Q: The target is a DUF3168 domain-containing protein from Desulfobulbaceae: MNELLEAVRKALSEGMPEIRDVFIATDEQVLPAGARLPCIGIKDGTIKTRKLTCGVTEKTLQLSIIAWSPQGKDAAQVTGDPTQPGVVQMIRDIEDVLDENMLSIVGMTYAGPVEEAESRLFINKQNKTIQQKIIIFEYERER

The starting nanobody, numbered sequentially, is: QVQLVESGGGLVQPGRSLRLSCAASGYDISSRYSAWYRQAPGKQRELVASIGYAGGTKYADSVKGRFTISRDNGKNTVYLQMNSLKPEDTAVYYCNVKYKGYWGQGTQVTVSS

Predicted starting complex, target first:
């Protein structure tokens, strides 16, 4: 799991040059103090292990990828402006980086999105409106 | 089929400039990740420059201030303007669209007296 989390963090940080902070998150509902918006959190999810013939194991791993972006003044800000992406566009970019990307991890055989939650709005401690959107990615690895 | 056609490489003297072009077909680069990588003999392929959704860019430290990545969405083409070339810039340069997804064949850049 730690190898996968770091590989995803690196891929998103490199593949999304507009995003200021990409970090390993401990809670989907907590935006760390000092995180610069827009930002991305990566949280571990479920791990399923299945033993195959001849001592080979298969792991199915899920991750939550959490996009946070400030909401602008206009009603169209869910999609964002050209200089500051909204969470819907961030999720599209996350998919472009991660979909079918084995991250150069030995034994990785599958990488793809499995679920997107609805966008959420909340007000932070500075009374600013923040958008959040979460996508779940699934990875399959044989060892 | 995604095809990437790279051009603009060659042999030049130190201090000169080259402009690399990467014309994409079968993939729309508009408002998407594109990058230039390079690989010198005996070294791993390294990121030179990248451009993202909103036009944000990143550069390797060794090329900052000398190289500029850009794209023309109307021509579906990504560019690398390389100024003040140094012998250390000698490598095969590869176009990449969709983060490490699709690659061109590479174009040789040689900077030598």
């Amino acid at each position: 799991m730690n190898e996968l989390l770091e590989a995803v963090r690196k891929a998103l940080s490199e593949g999304m040059p507009e995003i200021r902070d990409v970090f390993i998150a401990t809670d989907e509902q907590v935006l760390p103090a000092g995180a610069r918006l827009p930002c991305i959190g990566i949280k571990d999810g479920t791990i399923k292990t299945r033993k195959l013939t001849c001592g080979v194991t298969e792991k199915t791993l899920q991750l939550s990828i959490i996009a946070w972006s400030p909401q602008g003044k206009d009603a169209a800000q869910v999609t964002g402006d050209p200089t500051q992406p909204g969470v819907v566009q961030m999720i599209r970019d996350i998919e472009d980086v991660l979909d079918e990307n084995m991250l150069s991890i030995v034994g990785m055989t599958y990488a793809g999105p499995v679920e997107e939650a609805e966008s959420r709005l909340f007000i932070n401690k500075q009374n600013k409106t923040i958008q959040q959107k979460i996508i779940i990615f699934e990875y399959e690895r044989e060892r | 089929q995604v095809q990437l056609v790279e051009s603009g490489g060659g042999l030049v003297q130190p201090g000169r400039s080259l402009r690399l072009s990467c014309a994409a077909s079968g993939y729309d680069i508009s408002s998407r990740y594109s990058a230039w990588y390079r690989q010198a003999p005996g070294k791993q392929r390294e990121l030179v420059a990248s451009i993202g959704y909103a036009g944000g860019t990143k550069y390797a430290d060794s090329v900052k201030g000398r190289f500029t990545i850009s794209r023309d969405n109307g021509k579906n083409t990504v560019y690398l303007q390389m100024n003040s070339l140094k012998p250390e810039d000698t490598a095969v340069y590869y176009c990449n669209v969709k983060y490490k997804g699709y690659w061109g064949q590479g174009t040789q850049v040689t900077v030598s007296s």

A: Every structure and binding effect here is a computer prediction rather than a measurement.

Q: What do tyrosine 53 to asparagine and alanine 54 to methionine do in the nanobody's CDR2?

A: The modelled interface improves, making this the reference, the design to beat. Asn53 gives up tyrosine's packing against target Pro85 and Gln89 but hydrogen-bonds to Asp93. The longer Met54 reaches target Pro82 and Pro85, suitably nonpolar partners. Either mutation could be responsible.

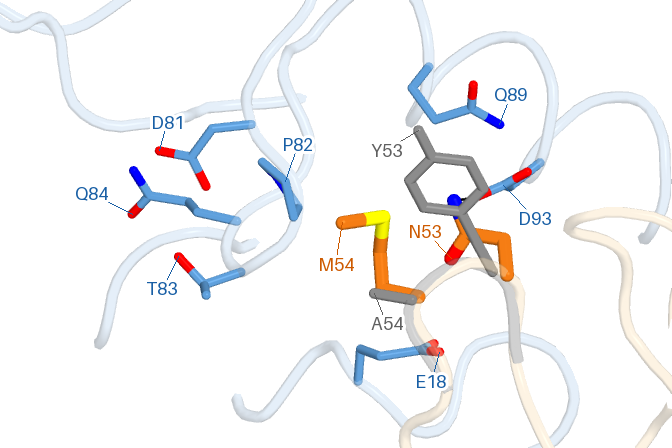
Asn53 and Met54 near target Glu18, Pro82 and Asp93, with old side chains gray, new ones orange and target residues blue. Here and below, any dashes link polar atoms that lie close in one sampled model; the text goes by what most predictions agree on, which may be fewer bonds.

Q: And tyrosine 33 to isoleucine in CDR1, with glycine 52 to histidine in CDR2?

A: Binding is predicted to be far weaker, with no reliable placement on the target. Tyr33 lies against target Gly15 and Pro17, while Gly52 grazes Pro17 and Glu18. Lost ring packing or crowding by histidine could explain it.

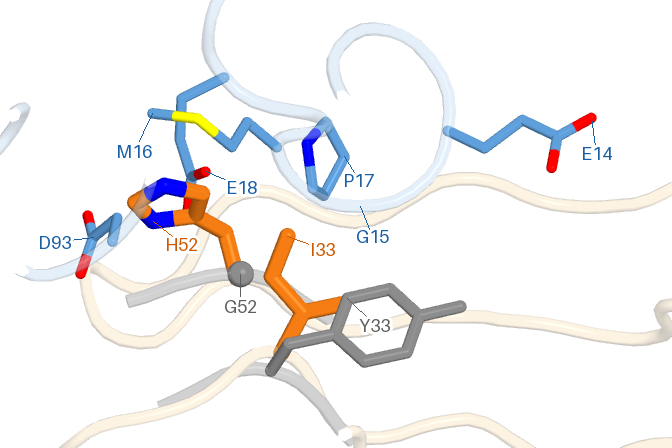
Ile33 and His52 overlaid on the reference pose, near target Gly15, Pro17 and Glu18.

Q: Asparagine 53 to leucine alone?

A: This is expected to be a weaker binder. Leucine keeps the backbone hydrogen bond to target Glu18 and touches Gln89 and Asp93, but cannot hydrogen-bond to Asp93. A greasy side chain probably suits this polar spot less well.

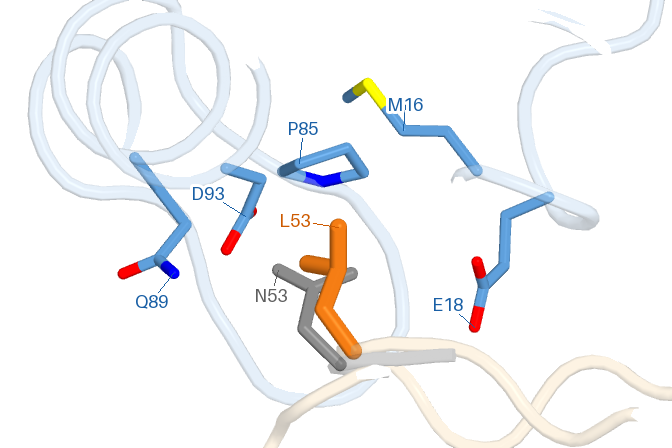
Leu53 near target Glu18, Gln89 and Asp93.

Q: Glycine 55 to leucine in CDR2, with tyrosine 99 to histidine in CDR3?

A: The modelled interface deteriorates sharply, leaving the binding position uncertain. Gly55 makes a backbone hydrogen bond to target Glu18. Tyr99 covers target Ala11, Glu14, Gly15 and Val97 and hydrogen-bonds to Glu14. Histidine may be too small for that job, though leucine could also contribute.

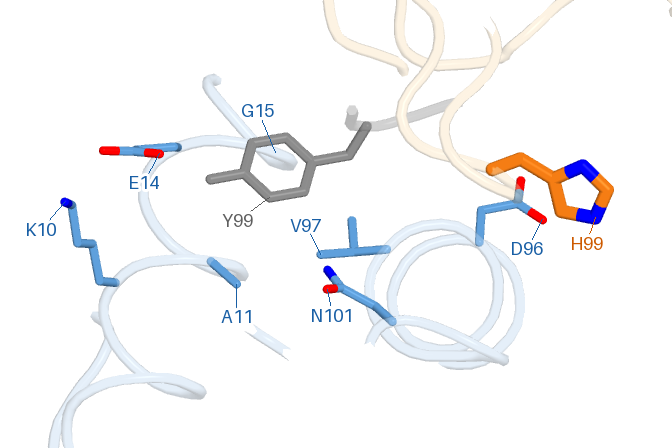
His99 overlaid on the reference pose, near target Ala11, Glu14 and Val97.

Q: What about tyrosine 33 to phenylalanine with glycine 55 to alanine?

A: Predicted binding is essentially unchanged, so the reference stays. Phe33 still rests on target Gly15 and Pro17, Ala55 keeps the bond to Glu18, and the binder's Met54 adds contact with Gln84. The hydroxyl of Tyr33 appears dispensable.

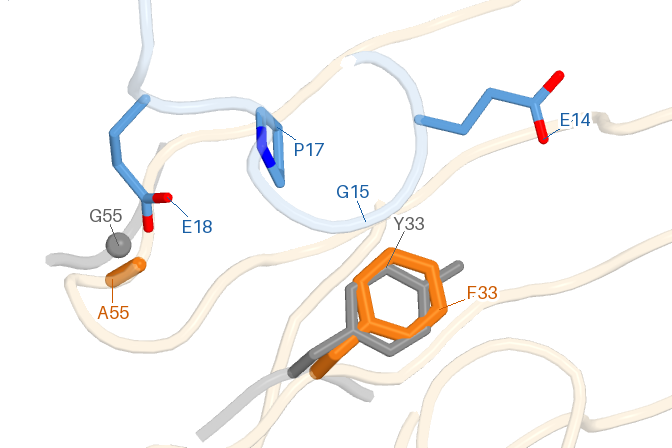
Phe33 and Ala55 near target Gly15, Pro17 and Glu18.

Q: Threonine 57 to aspartate in CDR2, with tyrosine 99 to threonine?

A: A much weaker binder is expected, and no dependable pose emerges. Thr57 only brushes target Pro17, so the likelier cause is replacing Tyr99's broad ring with a short side chain, though this step cannot separate them.

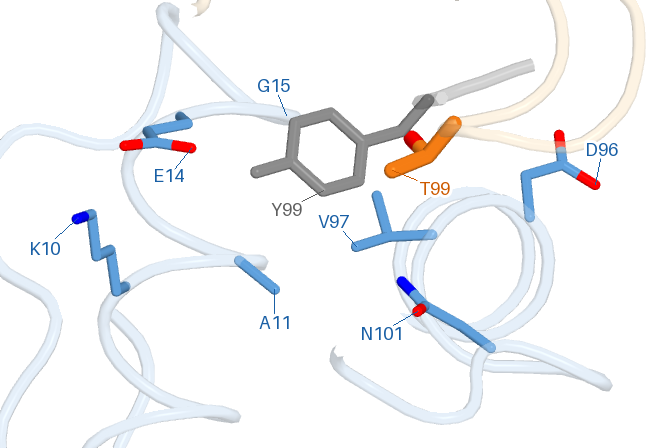
Thr99 near target Ala11, Glu14 and Val97.

Q: Glycine 52 to arginine, with lysine 100 to glutamate in CDR3?

A: Predicted binding weakens greatly, without a credible docked arrangement. Arginine may not fit beside target Pro17 and Glu18. Lys100 only skims target Glu14, but a glutamate there could repel it.

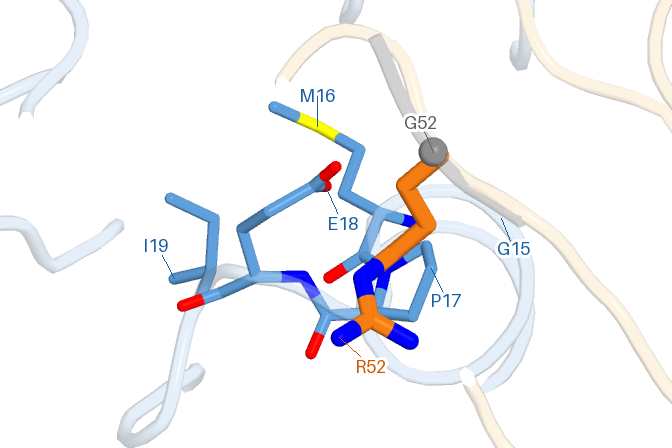
Arg52 overlaid on the reference pose, near target Pro17 and Glu18.

Q: Glycine 101 to arginine, also in CDR3?

A: This variant is predicted to bind more tightly and becomes the reference. Glycine has no lasting target contact, whereas arginine forms a salt bridge with target Glu100. That long, positive side chain reaching an acidic loop plausibly explains the gain.

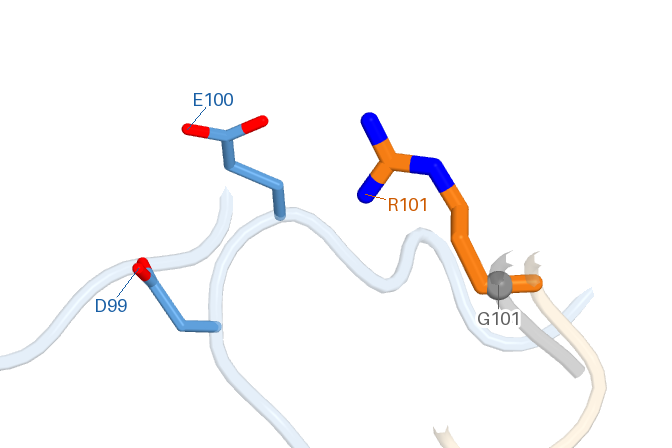
Arg101 near target Asp99 and Glu100.

Q: Serine 30 to arginine in CDR1, with asparagine 53 to aspartate?

A: The modelled interface holds about level, and neither mutation is kept. Position 30 makes no persistent contact either way. Asp53 loses the hydrogen bond to target Asp93 and brings negative charge near Asp93 and Asp96. New salt bridges from the binder's Arg32 and Lys98 to Asp96 may compensate.

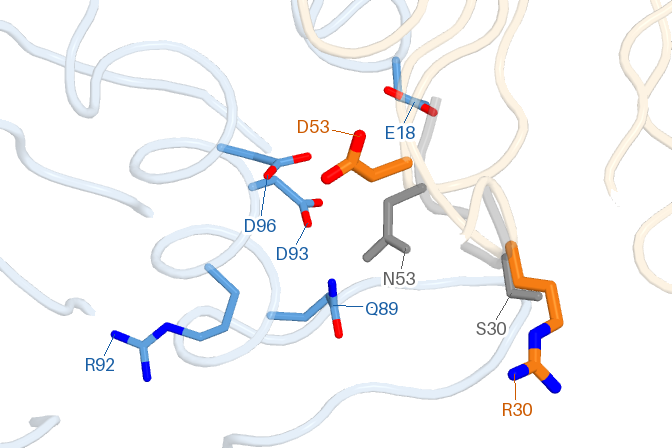
The Arg30 and Asp53 mutations, with target Glu18, Asp93 and Asp96.

Q: Glycine 55 to aspartate, with lysine 98 to arginine in CDR3?

A: A stronger binder is expected, and both mutations enter the reference. Arg98 keeps lysine's hydrogen bond to the backbone of target Asp96 and adds packing against that residue, while the binder's Tyr27 gains a hydrogen bond to it. CDR2 shifts its contacts: Asp55 and Met54 lose their backbone bonds to target Glu18, and Asn53 packs against Glu18 instead of Asp93. A firmer hold on Asp96 may outweigh the losses, but neither mutation is tested alone.

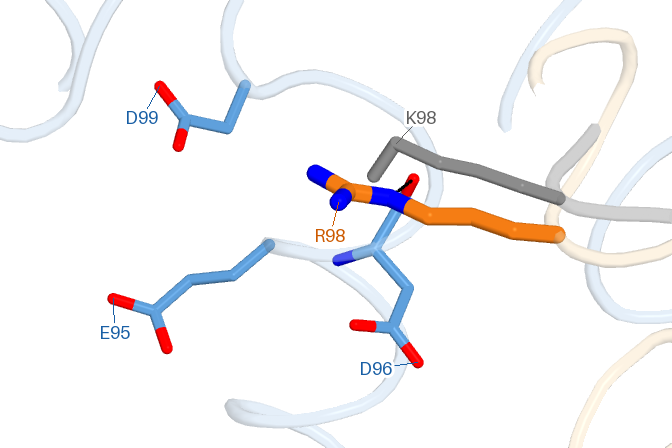
Arg98 near target Glu95, Asp96 and Asp99.

Q: Tyrosine 27 to arginine in CDR1, with glycine 56 to arginine in CDR2?

A: The modelled interface deteriorates badly. Arg27 loses tyrosine's hydrogen bond to target Asp96 and finds no replacement. Arg56 presses against target Pro17 and Glu18, which glycine hardly touches, yet forms no salt bridge. Adding positive charge is apparently not enough, even near acidic residues.

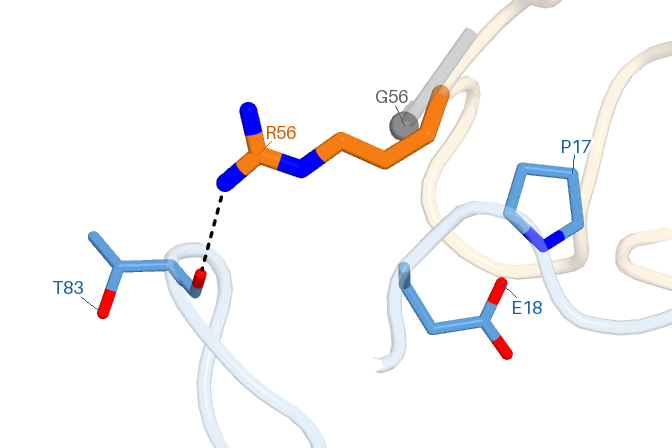
Arg56 near target Pro17, Glu18 and Thr83.

Q: Tyrosine 33 to leucine, with asparagine 53 to glutamine?

A: The pair is predicted to bind far more weakly. Leu33 still contacts target Gly15 and Pro17, but the longer Gln53 touches Gln89 and loses the hydrogen bond to Asp93. The binder's Tyr27 also lets go of Asp96. New backbone bonds from its Met54 and Gly56 to Glu18 seemingly do not compensate.

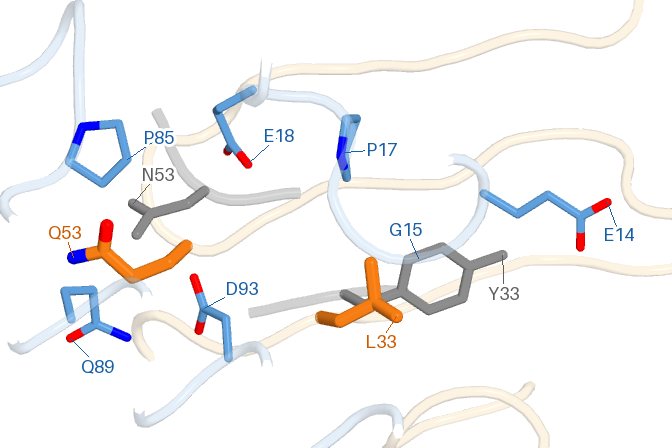
Leu33 and Gln53 near target Gly15, Pro17, Gln89 and Asp93.

Q: Tyrosine 27 to phenylalanine, with glycine 56 to glutamate?

A: Weaker binding is predicted. Without the hydroxyl, Phe27 loses its hold on target Asp96. Glu56 adds contact with target Pro17 and Glu18, but places one acid beside another. Either could account for the decline.

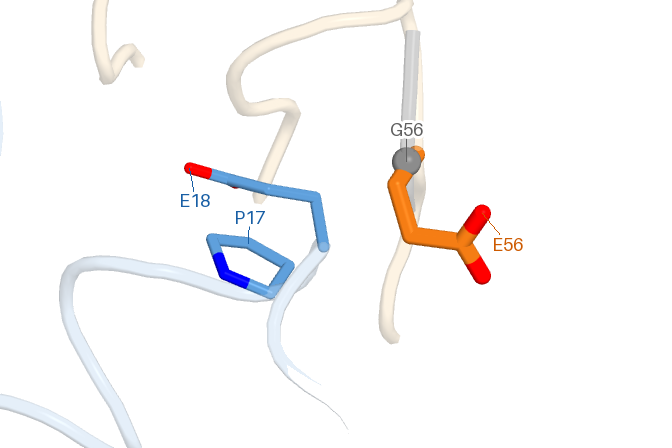
Glu56 near target Pro17 and Glu18.

Q: Asparagine 53 to tyrosine and arginine 98 to lysine, restoring both starting residues?

A: This is expected to be a much weaker binder. Tyr53 regains packing on target Pro85, Gln89 and Asp93 but lacks the hydrogen bond to Asp93. Lys98 trades packing on target Asp96 for a salt bridge. These exchanges do not clearly explain so large a drop.

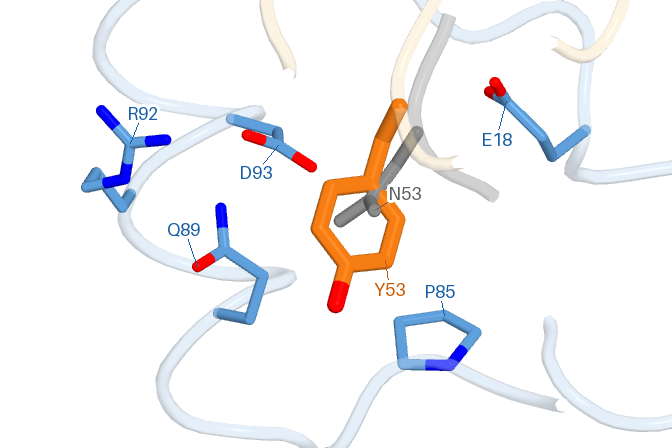
Tyr53 near target Pro85, Gln89 and Asp93.

Q: Tyrosine 99 to lysine alone?

A: The modelled interface deteriorates severely, and the nanobody has no convincing placement. Lysine could in principle pair with target Glu14, but probably cannot replace a flat ring over Ala11, Gly15 and Val97. Here the loss traces to position 99 alone.

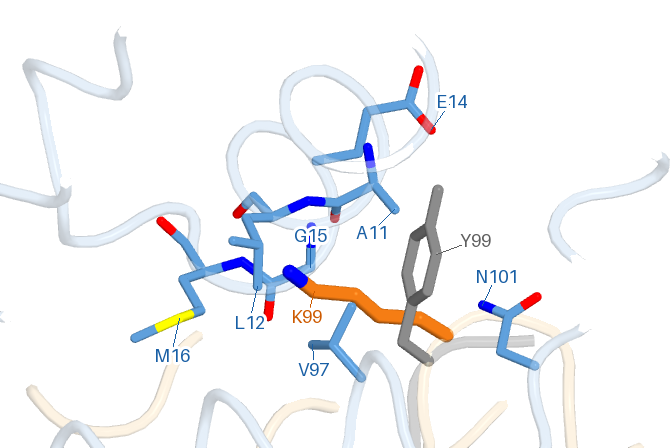
Lys99 overlaid on the reference pose, near target Ala11, Glu14, Gly15 and Val97.

Q: Serine 31 to arginine in CDR1, with glycine 52 to valine?

A: Far weaker binding is predicted, with no trustworthy pose. Ser31 makes a backbone hydrogen bond to target Arg92, which another arginine might repel. Valine may crowd target Pro17 and Glu18, where glycine just fits.

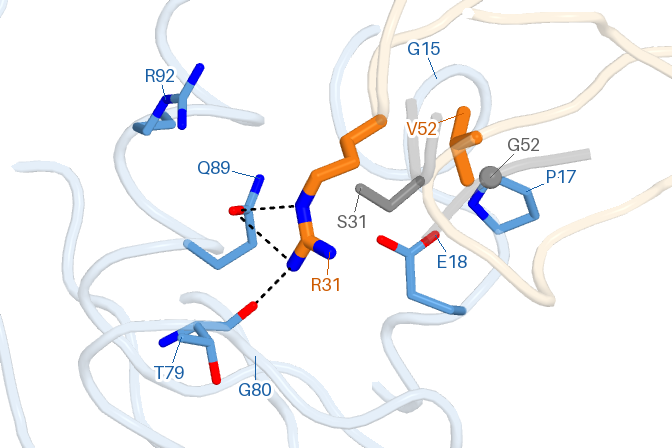
Arg31 and Val52 overlaid on the reference pose, near target Pro17, Glu18 and Arg92.

Q: Which design is best overall?

A: The reference carrying Asn53, Met54, Asp55, Arg98 and Arg101. It is predicted to bind far more tightly than the start, although its modelled interface is only moderately certain.

Its sequence is: QVQLVESGGGLVQPGRSLRLSCAASGYDISSRYSAWYRQAPGKQRELVASIGNMDGTKYADSVKGRFTISRDNGKNTVYLQMNSLKPEDTAVYYCNVRYKRYWGQGTQVTVSS

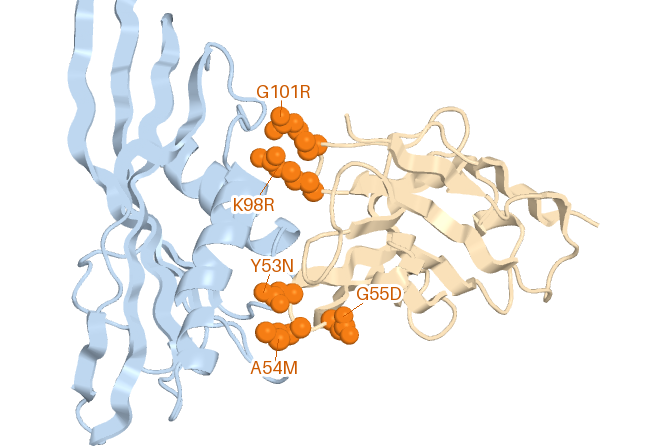
The final complex, with the target pale blue, the binder pale orange and side chains that differ from the start as orange spheres.

Q: What does this target want from a binder?

A: The predictions favor tyrosine at binder position 99, covering target Ala11, Glu14, Gly15 and Val97, and arginine at 101, pairing with Glu100. They also favor an aromatic ring at 33 against Gly15 and Pro17, and a short polar residue at 53, such as asparagine bonding to Asp93. In the best model, the binder's Tyr27, Arg32 and Arg98 converge on target Asp96, its Met54 covers the loop from Pro82 to Pro85, and its Lys58 bonds to the backbone of Ser13.

They argue against replacing the binder's Tyr99 or putting leucine at 53. Larger residues at 52, charged ones at 56 and loss of Tyr27 also look unfavorable, although each appears only alongside another mutation.